# Side-chain replacements in a nanobody modelled against a Bacteroidota four-helix bundle protein

Target, a four-helix bundle protein from Bacteroidota: MQNFKELHIWQESMELVKEIYIITSAYPEAEKFGLVQQMRRAAVSIPSNIAEGAGRNSLLEFKRFLTISISSSNELETQLGISEMMDFIEEDVSKELQHKINILRKRVYSFIKAIDHSTNTISKT

Starting binder, a 115-residue nanobody (VHH): QVQLQESGGGLVQAGGSLRLSCAVSGITVSTSAMYWYRQAPGKQRELVAIILLEGFTGYADSAKGRFTISRDNTKNTVYLQMDNLKPEDTAVYYCNAFRSDVYYWGQGTQVTVSS

Predicted structure:
Amino acid sequence: MQNFKELHIWQESMELVKEIYIITSAYPEAEKFGLVQQMRRAAVSIPSNIAEGAGRNSLLEFKRFLTISISSSNELETQLGISEMMDFIEEDVSKELQHKINILRKRVYSFIKAIDHSTNTISKT
Amino acid sequence: QVQLQESGGGLVQAGGSLRLSCAVSGITVSTSAMYWYRQAPGKQRELVAIILLEGFTGYADSAKGRFTISRDNTKNTVYLQMDNLKPEDTAVYYCNAFRSDVYYWGQGTQVTVSS
Repeated sequence: MQNFKELHIWQESMELVKEIYIITSAYPEAEKFGLVQQMRRAAVSIPSNIAEGAGRNSLLEFKRFLTISISSSNELETQLGISEMMDFIEEDVSKELQHKINILRKRVYSFIKAIDHSTNTISKT
Repeated sequence: QVQLQESGGGLVQAGGSLRLSCAVSGITVSTSAMYWYRQAPGKQRELVAIILLEGFTGYADSAKGRFTISRDNTKNTVYLQMDNLKPEDTAVYYCNAFRSDVYYWGQGTQVTVSS
């Protein structure tokens, strides 16, 4: 069993969750059960699925959960874009967080590429 | 120039153990995904074990609980510890690396398990 807490992708996604909670605490009260709730749910989903995938005994299952984490990161990025359009956050804060999401996504893709290589190489002797 | 050189293969009795080594030059194992594959006569090459970036490991079903992949970053070497060997483990074992979208292969080492 892998210790998911040692994975940088998990550690970085946990820090991202913290940042999302901080910035969304300043959103308008009207968004408490709207955008705030949705963004926090999407943010939490990223490290949660990394941890679940790391706990599986299958590379295919690990890839499946990593893919869900990527999907959640796309949702969160969209919600950050909406937040910027509505002036809930400043442009430079939004760009910094989107950059962190992009770095995290690239690292998760590196795991997926390595797993995909093992599958594709089997068909090429 | 990147080179992967396998060693440690040989003839072993069923139930025995072997430790394969893959000495790597030209790339750093700690920043590469590293793999062990095997190919038995008349069969397709199959994944045995993988060690990913940051040390995350994975195994094919046939290897789980018996084989262990590891690496020594100071020697730039990847290992495959094979325990409780069975005749069906007889194959040529290949070391493989993936870095920056480029794949590198070793020449293989023969493992033969007699009953």

Residues were numbered sequentially along each chain, without an antibody numbering scheme. The site combined the target's N-terminal region (Q2, L7, H8), the stretch from A54 to F62, and a C-terminal helix running through F111, K113, A114, H117, S118 and T121. The binder's CDR2 reached all three regions, while CDR1, CDR3 and several framework residues lay against the C-terminal helix.

All structures and effects described here came from computation, and none was measured experimentally. Each design was made from the best one so far, called the baseline, and compared with it.

## CDR1 and CDR2 at the C-terminal helix and target H8

It seems from the prediction that the Y35H/I50L variant bound the target less strongly than the baseline. Binder Y35, in CDR1, had donated a hydrogen bond to the backbone of target A114 and rested against H117 and S118, while binder I50, in CDR2, had touched target L59. The variant could not be placed on the target with confidence. Histidine may have been too short to stand in for tyrosine, but the two replacements were not separated, and neither was kept.

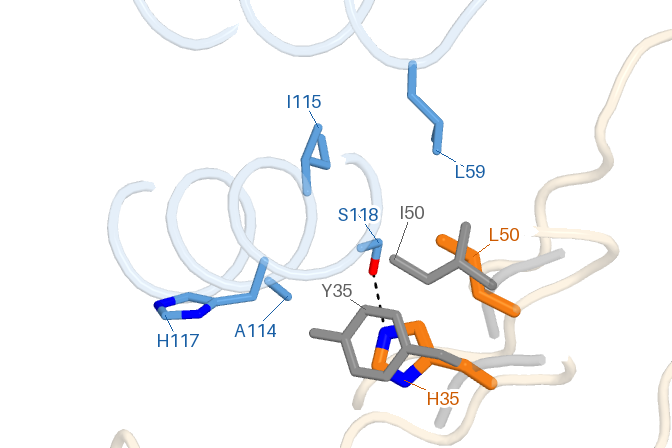
Y35H and I50L near target L59, A114, H117 and S118, with old side chains in gray, new ones in orange and target residues in blue. Throughout, dashed lines are the polar contacts of just the one model drawn; a bond that most other predictions lack is treated as absent in the text.

For L53M with E54D, both in CDR2, predicted affinity improved. Binder L53 had only grazed target S110 and F111, whereas the longer, flexible methionine settled against both. The shorter D54 retained the glutamate's packing and hydrogen bonds with target H8, including the bond to its backbone, and added contact with L7. Binder K64 lost its hydrogen bond to the backbone of target N57. Closer packing at either position could have accounted for the gain, and both replacements entered the baseline.

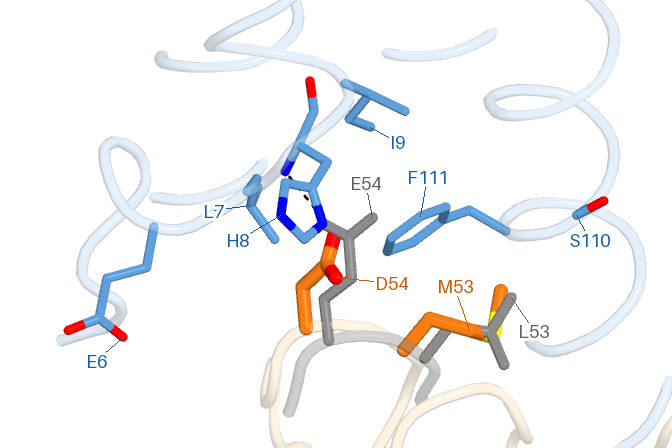
L53M and E54D beside target L7, H8, S110 and F111.

In the D54H variant, the modelled interaction with the target was weakened. The binder shifted, and H54 lay against target Q2, L7, A54 and F62, forming a backbone-to-backbone hydrogen bond with N3 and another bond to the backbone of A54. The aspartate's contacts with H8 disappeared, as did the packing of binder M53 on target S110. The ring apparently fitted poorly beside H8, and its new contacts did not compensate. D54 was retained.

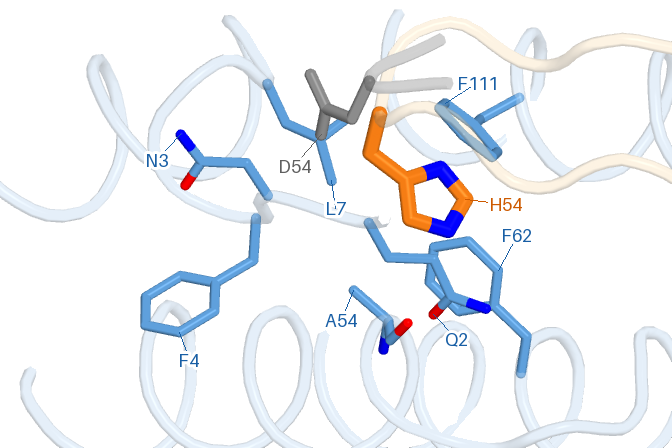
D54H, with the old binder laid onto the new pose, near target Q2, N3, L7, A54 and F62.

Y35W rendered the binder far less sticky toward the target in the prediction. No reliable pose remained to compare with the tyrosine's contacts at target A114, H117 and S118. Tryptophan is bulkier and carries its hydrogen-bond donor in a different place, so this single replacement suggested that an aromatic ring alone was insufficient here. It was discarded.

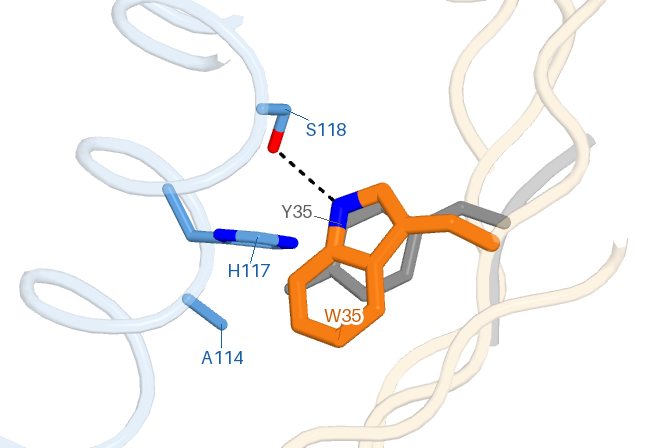
Y35W beside target A114, H117 and S118.

The Y35V/T57S/Y103F variant appeared, by computation, to bind less strongly than the baseline. Binder V35 made no consistent contact with the target. In CDR2, S57 kept the backbone hydrogen bond to target Q2 but lost the threonine's additional bond. In CDR3, F103 rested on target H117 as the tyrosine had, and binder D54 gained contact with target F111. Loss of the Y35 contacts was a plausible cause, although not an isolated one. The baseline stood.

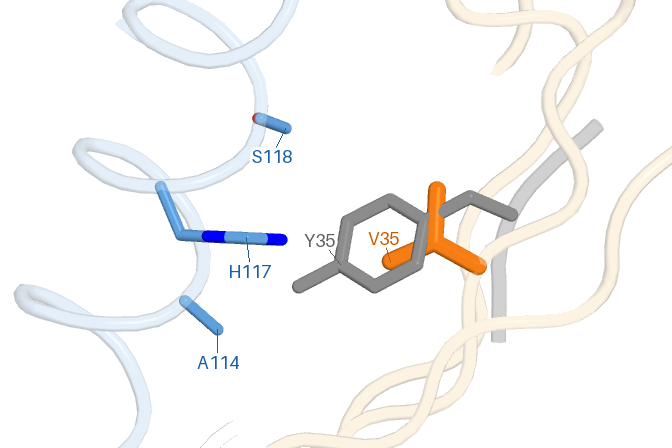
Y35V beside target A114, H117 and S118.

For D54S with Y103H, predicted affinity was severely compromised. These replacements altered both the aspartate bonded to target H8 and the tyrosine lying on target H117, and the resulting complex was too uncertain for contacts to be assigned. Serine might have fallen short of H8, but the histidine could also have contributed. Neither was carried forward.

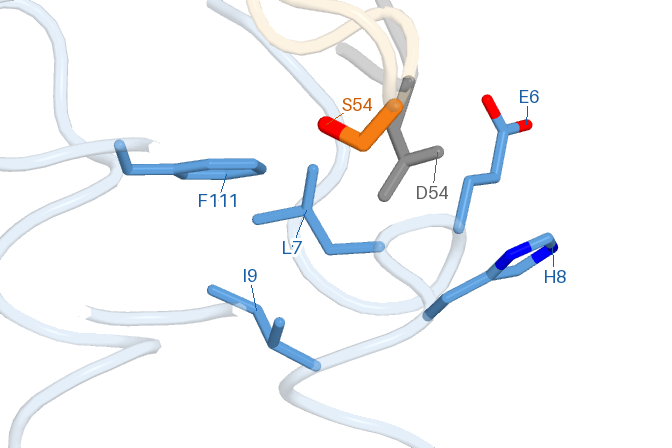
D54S near target L7, H8 and F111.

## The surface around target L59 and F62, and its neighbours

In the F56H variant, the computed interaction was weakened. Binder F56, in CDR2, had spread over target Q2, A54, L59 and F62, whereas histidine touched only F62. Binder L52 also came into contact with F62. A polar ring probably suited this largely nonpolar surface less well than a hydrocarbon side chain, and phenylalanine remained in the baseline.

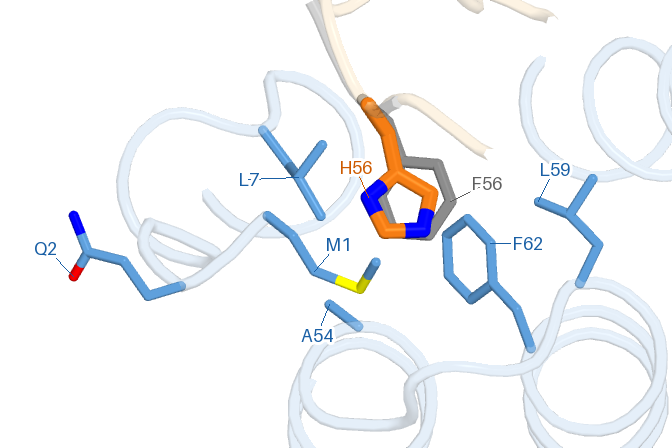
F56H near target Q2, A54, L59 and F62.

Together, A33M, Y35F and Y103W were predicted to make the binder much less sticky. Binder A33, in CDR1, had sat at the edge of contact with target A114, close to where Y35 bonded, and Y103 had lain on target H117. The variant had no dependable pose. Phenylalanine lacks the hydroxyl needed for that bond, and the two larger side chains may have crowded the helix, but these possibilities could not be distinguished. All three were dropped.

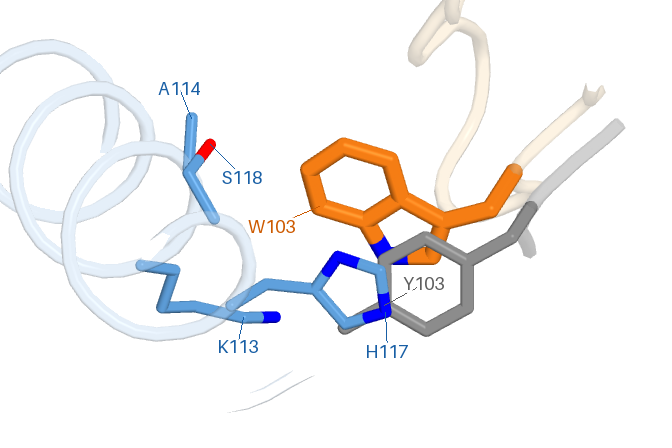
Y103W near target K113, A114, H117 and S118.

It seems that the modelled D54Q variant bound about as strongly as the baseline. Glutamine preserved the packing on target L7 and H8 without the aspartate's hydrogen bonds, and framework residue W105 of the binder gained contact with target T121. Neither the negative charge nor those bonds therefore appeared indispensable when the side chain still fitted against H8. The baseline kept D54.

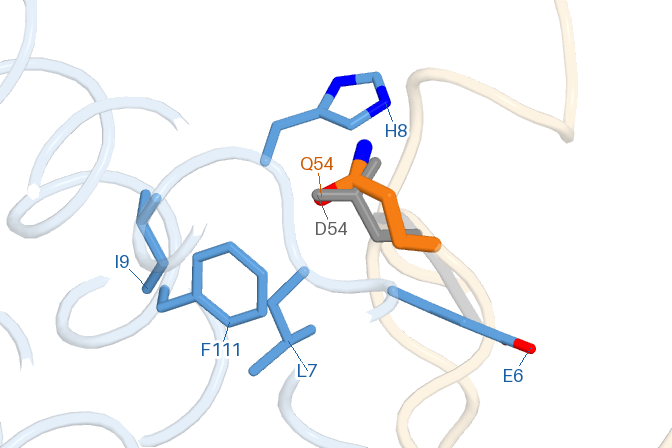
D54Q beside target L7 and H8.

For I50V, predicted affinity was essentially unaltered. Valine, which shares isoleucine's branching but is one carbon smaller, still packed against target L59. The extra carbon apparently contributed little to this hydrophobic contact. With no advantage from the change, I50 was retained.

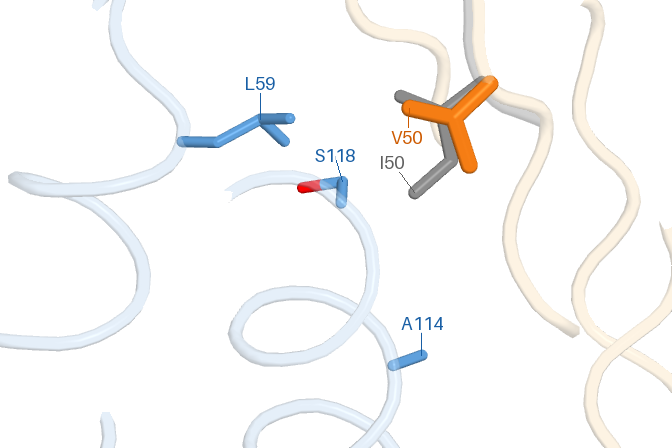
I50V near target L59, A114 and S118.

In the G58F variant, the predicted interaction was strengthened. This CDR2 glycine had scarcely reached target L59, whereas the new ring lay against target N57, S58, L59 and F62. Nearby, binder L52 gained contact with F62, and binder F56 exchanged F62 for target N3 and F4. The ring probably covered nonpolar surface that glycine, having no side chain, had left poorly filled. G58F joined the baseline.

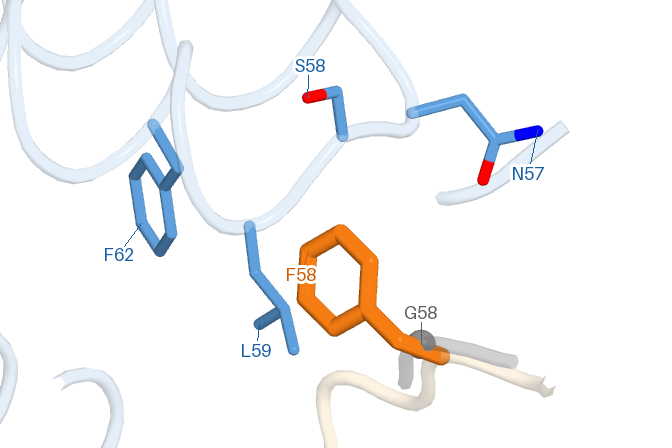
G58F against target N57, S58, L59 and F62.

## The C-terminal helix and the CDR2 loop

Y103P rendered the binder stickier toward the target in the model. Both tyrosine and proline packed on target H117, so the contacts did not explain the gain. Proline restricts the backbone and might have favored a suitable CDR3 conformation, although this remained conjecture. The replacement was carried forward.

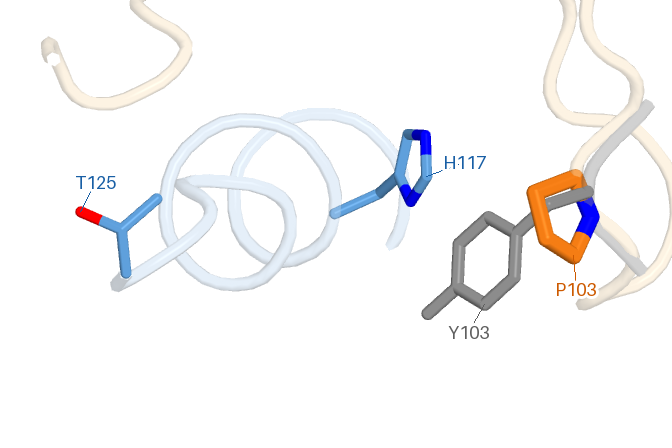
Y103P near target H117 and T125.

The Y35W/I50L variant was predicted to bind far less strongly than the baseline. Binder W35 packed on target A114 and H117 and formed a hydrogen bond to S118, but the tyrosine's bond to the A114 backbone was gone. L50 touched target L59 as isoleucine had. Elsewhere, binder D54 gained contact with target F111, and binder D101 lost its packing on target K113. Given the earlier result for Y35W alone, tryptophan was the likelier cause, and its new hydrogen bond seemed a poor substitute. Neither replacement was kept.

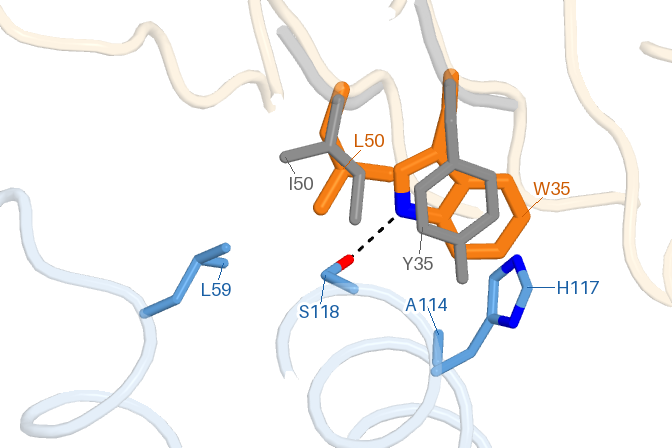
Y35W and I50L near target L59, A114, H117 and S118.

For F56I, F58G and P103N combined, computed affinity was compromised. Binder I56 kept contact with target Q2 and L7 and reached F62, but gave up N3, F4 and A54. Restoring glycine at binder position 58 removed the ring's packing on target N57, S58, L59 and F62. N103 formed a hydrogen bond to target H117 where proline had packed, and binder D101 lost its packing on K113. Because this design undid two earlier gains, the decline could not be assigned to I56. The baseline was unchanged.

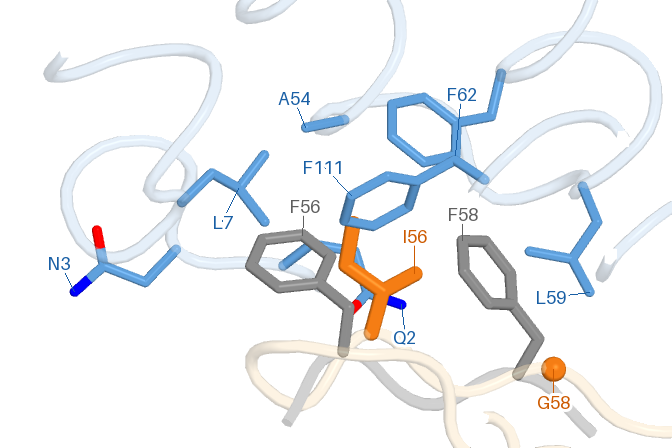
F56I and F58G near target Q2, L7, A54, L59 and F62.

In the M53R/D54G variant, the modelled interaction was weakened. Binder R53 still touched target F111 but no longer S110, and G54 lost the aspartate's packing on L7 and H8 together with its hydrogen bonds. Placing a charge beside F111 and vacating the space next to H8 were both plausible penalties. M53 and D54 were retained.

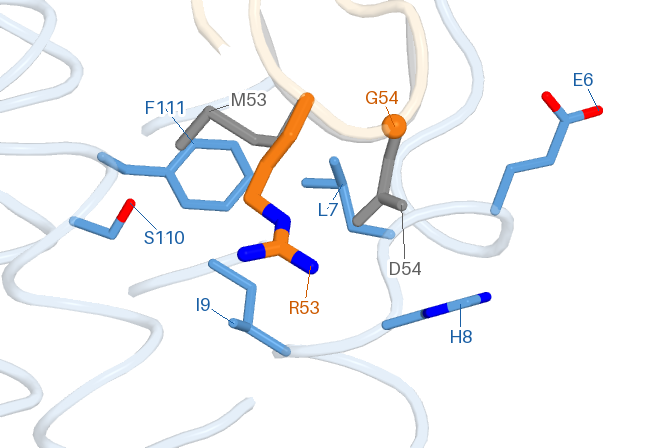
M53R and D54G near target L7, H8, S110 and F111.

Together, G55N, F56V and R99K made the binder stickier according to the prediction. Binder N55, like the glycine before it, barely reached target Q2, and neither arginine nor lysine at CDR3 position 99 held a consistent target contact. V56 touched only target L7, where phenylalanine had also covered Q2, N3, F4 and A54. The contacts thus offered no explanation, and no single replacement could be credited. A large ring at position 56 was apparently dispensable in this setting, with F58 present. All three entered the baseline.

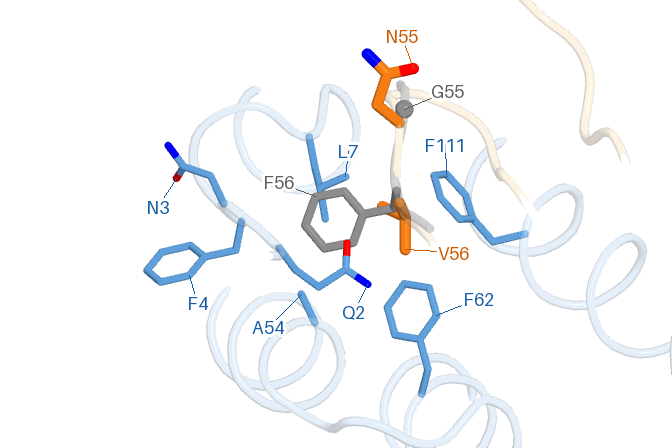
G55N and F56V near target Q2, N3, F4, L7 and A54.

It seems that the N55S variant bound, in the model, about as strongly as the baseline. Both of these small polar side chains remained at the margin of target Q2, consistent with a position that contributed little direct contact. N55 was retained.

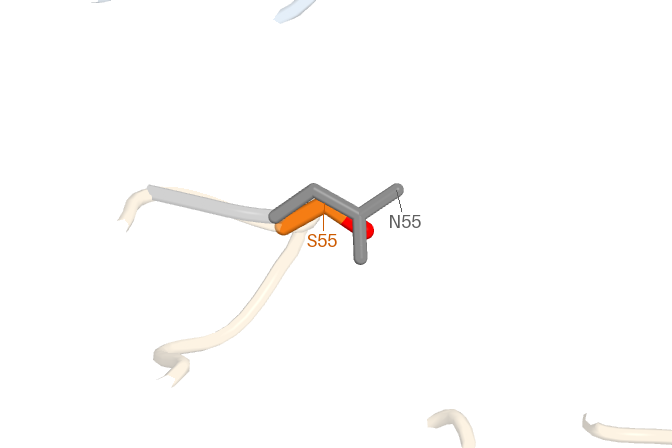
N55S, with no target residue close enough to be drawn.

## The complete interface

The best design carried L53M, E54D, G55N, F56V, G58F, R99K and Y103P. It was predicted to bind far more strongly than the starting nanobody, and its interface was modelled with confidence.

Final sequence: QVQLQESGGGLVQAGGSLRLSCAVSGITVSTSAMYWYRQAPGKQRELVAIILMDNVTFYADSAKGRFTISRDNTKNTVYLQMDNLKPEDTAVYYCNAFKSDVPYWGQGTQVTVSS

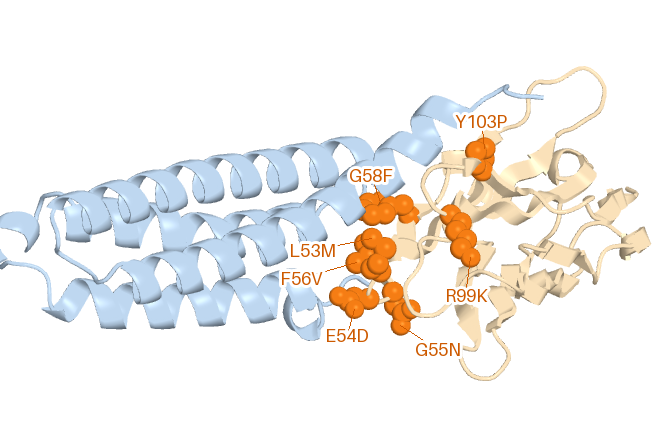
The whole final complex, with the target in pale blue, the binder in pale orange and side chains that differ from the start as orange spheres.

Along the target's C-terminal helix, the predictions favored tyrosine at binder position 35, where it bonded to the A114 backbone and packed on S118. Every design that replaced it fared worse, although only tryptophan was tested alone. Proline was preferred to tyrosine at binder position 103, even though its contact with H117 was not evident in the final model. There, binder F98 lay on target H117, D101 formed a salt bridge with K113, Y37 and L47 met S118, and W105 touched T121. These five binder positions were never varied.

Around target L59, F62 and F111, the predictions favored nonpolar coverage from CDR2: phenylalanine at 58, isoleucine or valine at 50, and the unchanged L52, with methionine at 53 supported as part of a pair. Beside target L7 and H8, aspartate or glutamine served at binder position 54. Position 56 accommodated phenylalanine or, in the final combination, valine, while 55 accepted asparagine or serine. The predictions argued against replacing Y35, returning position 58 to glycine, or placing histidine at 54 or 56. Serine or glycine at 54 and arginine at 53 also warranted caution, though each was tested only alongside another replacement.